# Pairing a minibinder with a strand and helix of a UPF0102 protein

An exposed β-strand offers backbone hydrogen bonds, but water can supply those too, so a binder must also fit the oily and charged side chains nearby. Such a strand lay beside a lysine-rich helix on the UPF0102 protein U2P91_02715, from Eubacteriales. All structures and outcomes described here were predicted by a model, and none was measured.

Target sequence: MKTHNLKKGKAGEALAVTFLENINHRICQMNYKKPSGEIDLITQDGDTLVFVEVKYRKNLDYGYPREAVNRAKQKRIAKTALWYLKEKQLDDVSVRFDVIEIYYGLDGEQVINHFENAFSF

Starting minibinder: MRRRRRYHRIRVRTRERNGGKYIVVVTITIVTSDDDDDEDEYEDTYYFVVEGPDSDTKYEVLLLVILLRLD

Structure prediction before any mutation:
Amino acid sequence: MKTHNLKKGKAGEALAVTFLENINHRICQMNYKKPSGEIDLITQDGDTLVFVEVKYRKNLDYGYPREAVNRAKQKRIAKTALWYLKEKQLDDVSVRFDVIEIYYGLDGEQVINHFENAFSF
Amino acid sequence: MRRRRRYHRIRVRTRERNGGKYIVVVTITIVTSDDDDDEDEYEDTYYFVVEGPDSDTKYEVLLLVILLRLD
């Protein structure tokens, strides 16, 4: 019987949190959901508010070459980020959109890639 | 290899216009810097005439600006 104990969303987010805290991001919000979409992590990197998409894959042959966040997804993330700015009443702010990619190699080694400014407007 | 940092600075403000209308001013600044603190800034400003000063309106205008730039 095959046991599947990996919680894709939560495990990936926990790894991303640890990674970002190690590079001096402060975690502001997790799993921010609005009708427009969801943002996995919202962090502060110095004076910059960072909206983070966490992508999780189980092995090395997954989706190579790496796919960028497509334009439709960028728009959903941007709309959701603006909900956050409105909710916090932030009208003078520096922002960035990042991607964290997580996967495991064939021997179980964990790989975390961080793409700063993965898309911009 | 030099690390280059790029981010956007967003400023959105509402100011009063004669005749009971308002102007929402959106300023988007692209900031690019490297490890030796050289910074380049490029700024765009957008103006929208609106009917009221509430905070929802300025964020709706900001959304329009962001979606325009994503096209």

The binder's first strand paired with the backbone of target D91, V93 and V95, while its helix lay against the target helix running from R71 to K86. Both elements touched F121, at the end of the target chain. Each trial made two changes to the current lead, initially this starting design.

## The paired strand and the neighboring helix

In trial 1, R6Q+V12I was predicted to be tolerated, and the current lead stayed in place. On the binder's first strand, Q6 kept arginine's packing against target N117 and added a hydrogen bond. I12 paired with target D91 through its backbone, as valine had.

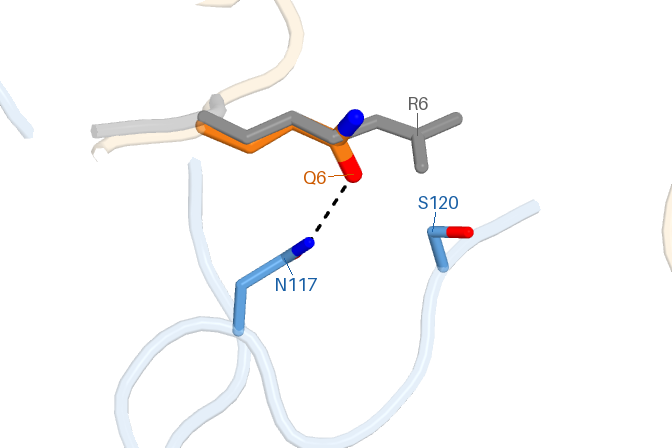
R6Q near target N117 and S120, with the old side chain gray, the new one orange and target residues blue. Here and below, any dashes link polar atoms that lie close in one sampled model; the text goes by what most predictions agree on, which may be fewer bonds.

Y59K+L67M, in trial 2, was computed to be highly unfavorable. In the binder's helix, Y59 had packed against target L85, K86, Q89 and L90 and hydrogen-bonded to the L90 backbone, while L67 had touched target K75 and K79. The variant could not be placed reliably. Exchanging a broad ring for a positive charge beside K86 was the likelier cause, though it was not tested alone.

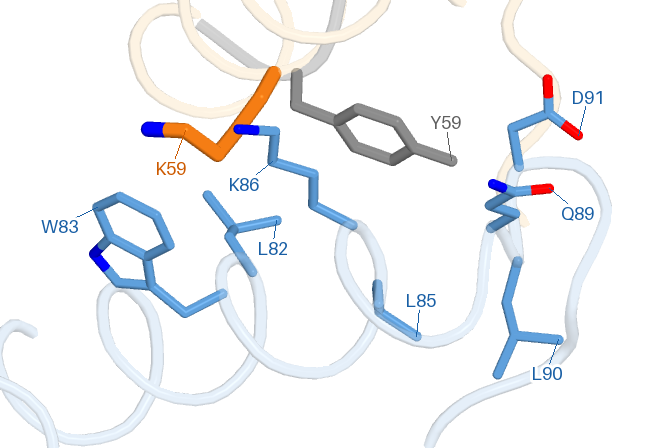
Y59K among target L85, K86, Q89 and L90.

Trial 3 introduced R6L+D56L, which was predicted to diminish binding. Binder L6 still touched target N117. In the helix, L56 still touched target K86 but could not form aspartate's salt bridge, a plausible source of the loss.

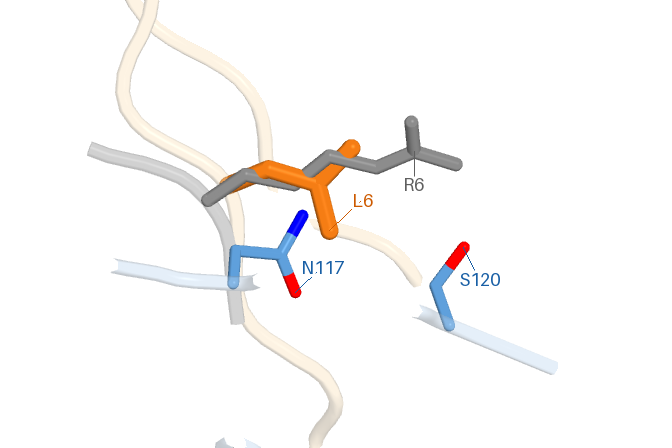
R6L near target N117 and S120.

The I10V+V12R variant of trial 4 was expected to be a much weaker binder. No dependable complex emerged. Valine shortened a strand side chain that had packed against target V95 and F121, and arginine put a long, charged group where V12 had met target D91. Either could have disturbed the pairing.

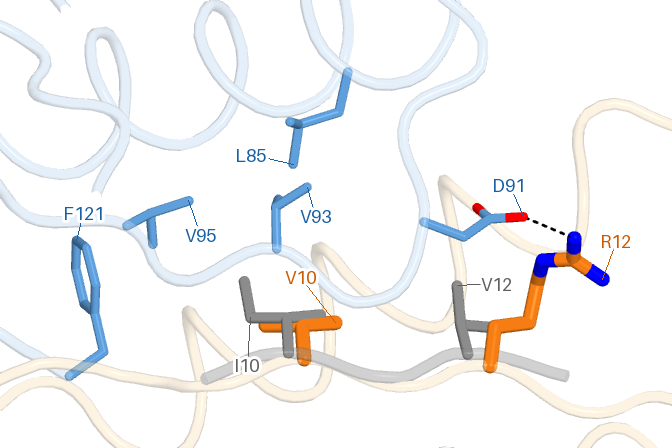
I10V and V12R with target L85, D91, V93, V95 and F121.

For trial 5, V12I+Y59H was predicted to be very damaging. Binder I12 kept its backbone bond to target D91 but lost the packing, and H59 touched only target K86. Because V12I had been tolerated alongside R6Q, suspicion fell on the smaller, more polar ring at position 59.

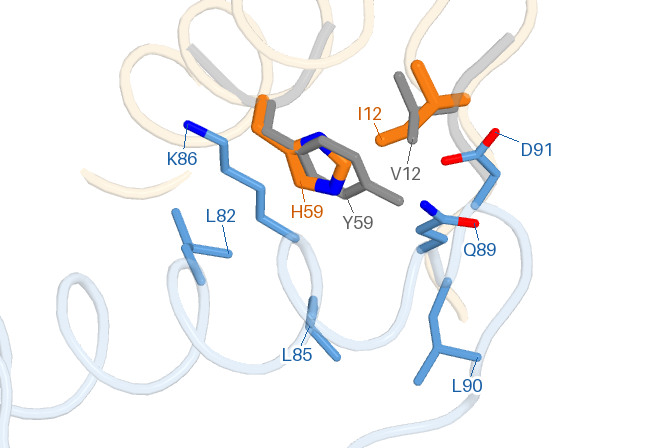
Y59H and V12I with target L85, K86, Q89, L90 and D91.

## The helix end and the strand's side chains

H8W+L67E was computed to be unfavorable in trial 6. On the binder's strand, W8 added packing against target V95 but lost histidine's hydrogen bond to the target F121 backbone. In the helix, E67 gained a salt bridge with target K79 and left K75. The new contacts apparently did not repay the cost of the changes.

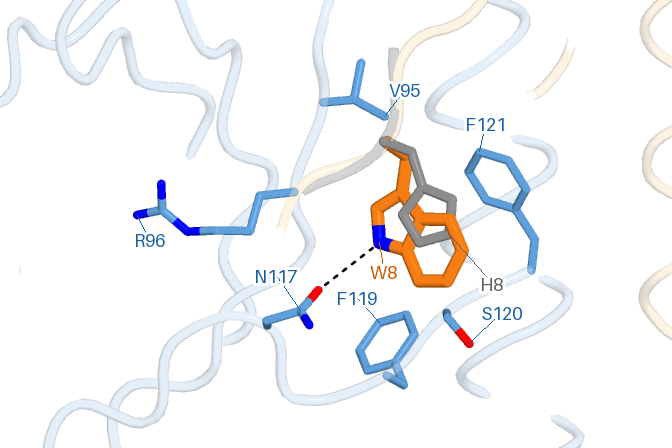
H8W near target V95, S120 and F121.

In trial 7, L67M+L70M was predicted to boost binding, and the variant became the current lead. At the binder's helix end, M70 kept leucine's contacts with target R71, K75 and F121 and also reached Q74 and A78. Its longer, flexible side chain may have filled this surface better. However, M67 touched only target K79, and binder H8 lost its hydrogen bond to F121. Neither methionine was tested alone.

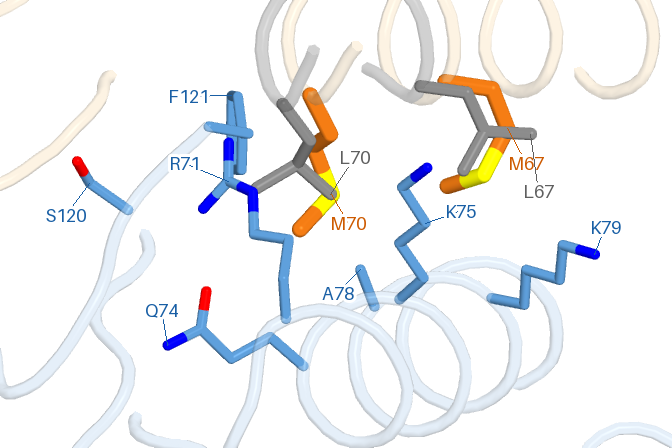
L70M and L67M with target R71, Q74, K75, A78, K79 and F121.

Trial 8, R13H+S55A, was predicted to be neutral and was not carried forward. The binder's strand lost R13's salt bridge with target D92, and its helix lost S55's faint contact with target Q89. Both seemed dispensable, perhaps because binder R11 also paired with D92.

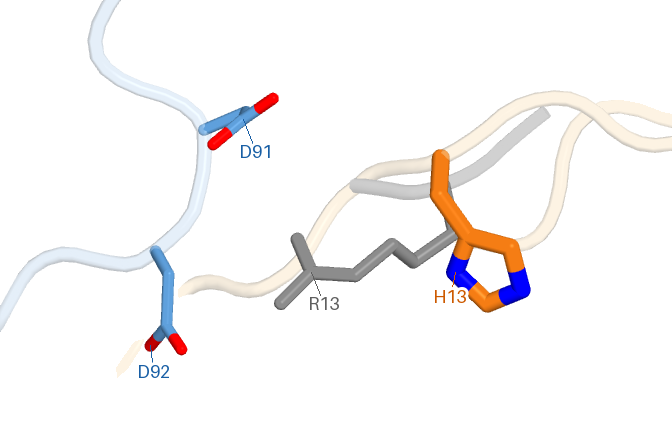
R13H near target D91 and D92.

With R9F+Y59W, the trial 9 design was expected to be a weaker binder. F9 packed against target D92, V93 and S94, which arginine had only grazed. W59 kept tyrosine's packing partners and added target D91, but lost the hydrogen bond to the L90 backbone. That bond may have mattered more than extra surface.

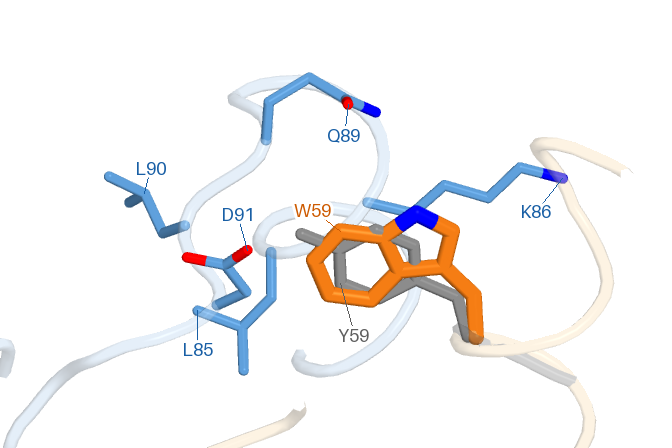
Y59W among target L85, K86, Q89, L90 and D91.

## Around target F121

Trial 10 combined I28Q+R69A, which was predicted to diminish binding sharply. I28, on the binder's second strand, and R69, on its helix, had both packed against target F121, and R69 had hydrogen-bonded to its backbone. The variant had no reliable bound position. A polar glutamine and a short alanine probably left the phenylalanine poorly enclosed.

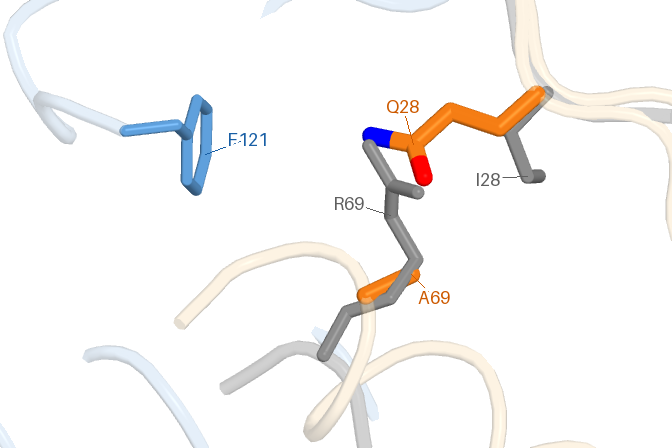
R69A and I28Q beside target F121.

R6H+I10F, in trial 11, was predicted to be damaging. Binder H6 gained a hydrogen bond to target N117, and F10 newly reached target L82 and L85. Yet binder I28 lost its packing on F121, R69 its hydrogen bond there, and M70 its contact with target A78. The larger ring may have displaced its neighbors.

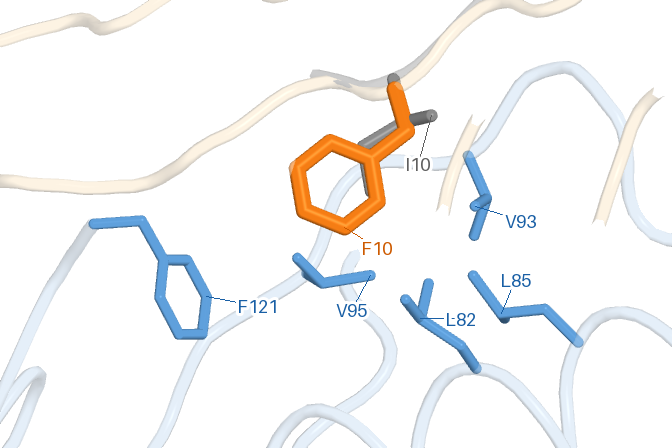
I10F among target L82, L85, V93, V95 and F121.

In trial 12, H8Q+I66V was computed to be favorable, and both changes joined the methionines in the current lead. Binder Q8 kept the strand pairing with target V95 and restored the hydrogen bond to the F121 backbone, though it gave up packing on S120. In the helix, the smaller V66 still touched target L82 and F121. Glutamine's flexible amide offered a plausible explanation, but valine's share remained unknown.

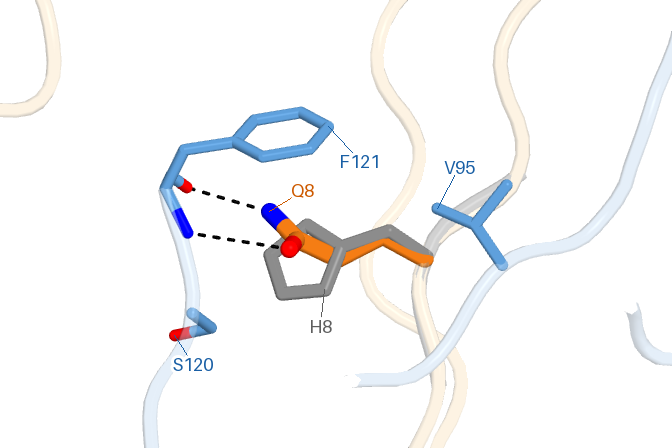
H8Q near target V95, S120 and F121.

The Y59H+R69L design of trial 13 was expected to be a weaker binder. This time H59 kept most of tyrosine's contacts, including the hydrogen bond, but lost packing on target L90. Binder L69 only brushed target R71, and both it and I28 lost contact with F121.

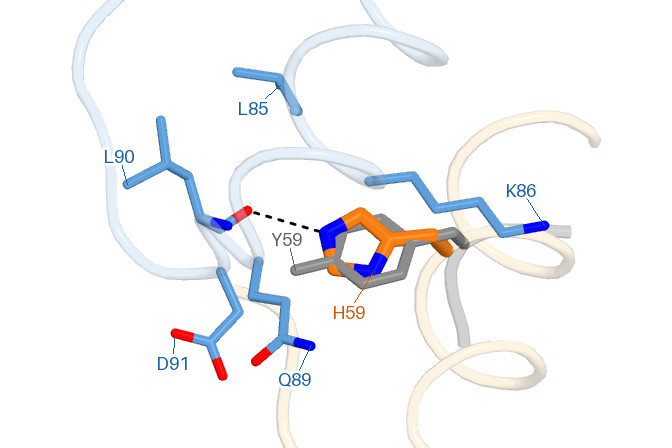
Y59H among target L85, K86, Q89 and L90.

For trial 14, R6P+R69L was computed to be unfavorable. Binder P6 still touched target N117, although proline suits strands poorly, and neighboring Y7 lost contact with target R96. L69 packed against target F121 without arginine's hydrogen bond, and I28 again lost its contact there.

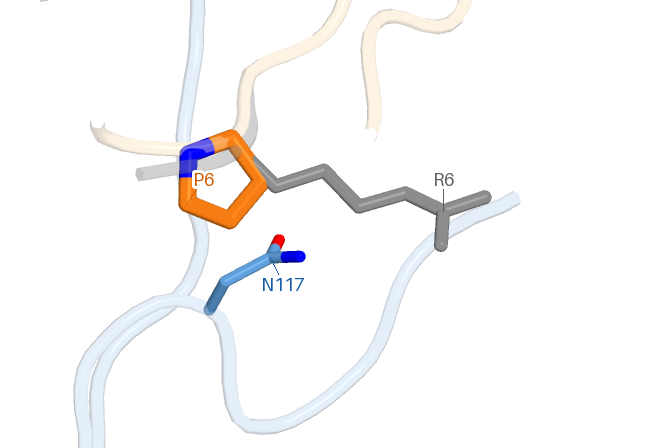
R6P beside target N117.

Trial 15, V26I+R69L, was predicted to diminish binding. Position 26, on the binder's second strand, made no lasting target contact with either side chain, which pointed toward R69L. Leucine barely reached target F121, and I28 lost it too. Arginine's length and hydrogen bonding seemed to help hold this cluster together.

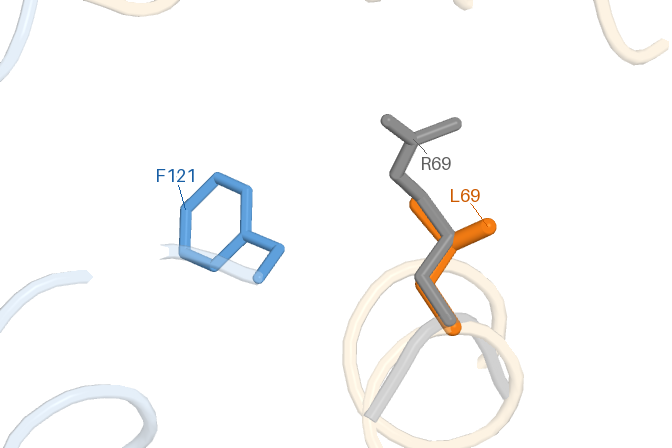
R69L beside target F121.

## The interface margins

Y7W+R9F was predicted to be highly damaging in trial 16. Binder Y7 had packed against target S94 and R96, whereas W7 only skimmed S94 and V95. F9 again gained packing on target D92, V93 and S94. Both designs carrying it fared worse, so this partly polar stretch may not have suited extra aromatic bulk.

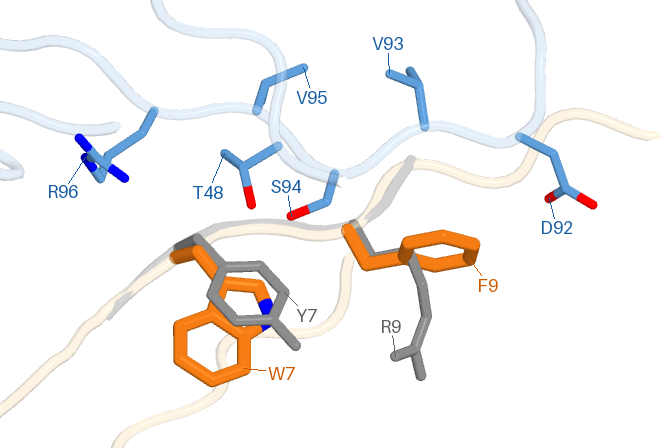
Y7W and R9F with target D92, V93, S94, V95 and R96.

In trial 17, D56M+R69E was expected to give a far weaker binder. Neither new helix residue held a target contact, so the salt bridge to K86 and the hydrogen bond to F121 both vanished. Binder I10 also lost packing on target V95, and I28 on F121. Removing polar anchors at both ends of the helix probably loosened the fit.

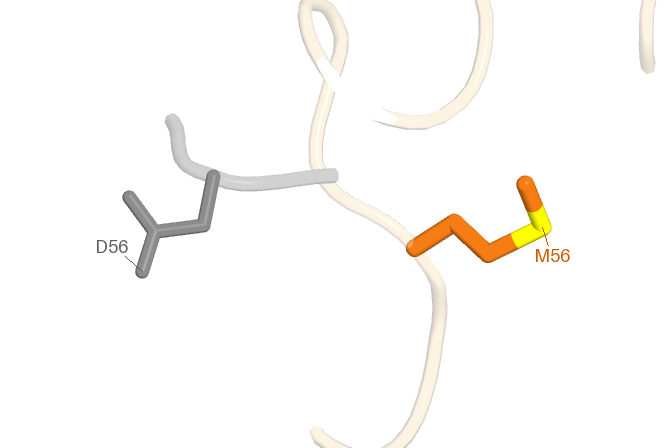
D56M, with the old binder laid onto the new pose and no target residue close enough to be drawn.

## What the site asks of a binder

The best design came from trial 12 and carried H8Q+I66V+L67M+L70M. It was expected to be a stronger binder than the starting design, and its interface was modelled with confidence.

Final sequence: MRRRRRYQRIRVRTRERNGGKYIVVVTITIVTSDDDDDEDEYEDTYYFVVEGPDSDTKYEVLLLVVMLRMD

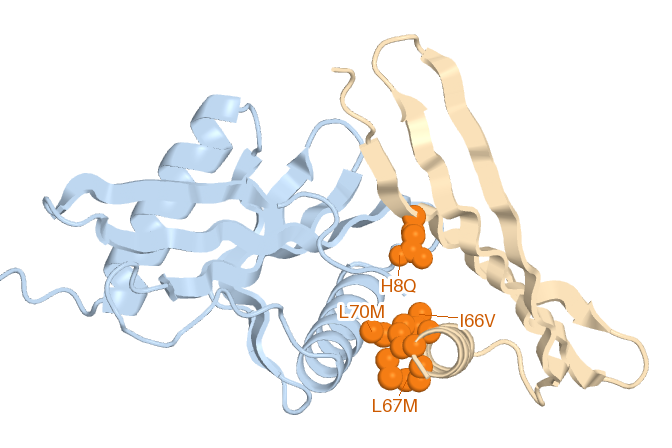
The final complex, with the target pale blue, the binder pale orange and side chains that differ from the start as orange spheres.

The predictions favored backbone pairing from binder positions 8, 10 and 12 to target V95, V93 and D91. Around target F121, they favored aliphatic side chains at binder positions 10, 28, 66 and 70, with Q8 and R69 hydrogen-bonding to its backbone. Along the target helix, they favored binder Y59 for its ring and hydrogen bond, D56 opposite K86, and methionines at 67 and 70 as a pair. Binder L62 and L63 covered target L82 but were never varied.

Because changes came in pairs, individual preferences remained inferences. The predictions argued against replacing binder Y59 or R69, removing the charge at 56, and putting larger aromatic rings at 7 through 10. Added packing was generally a poor trade when it displaced existing contacts or cost a hydrogen bond to the target's backbone.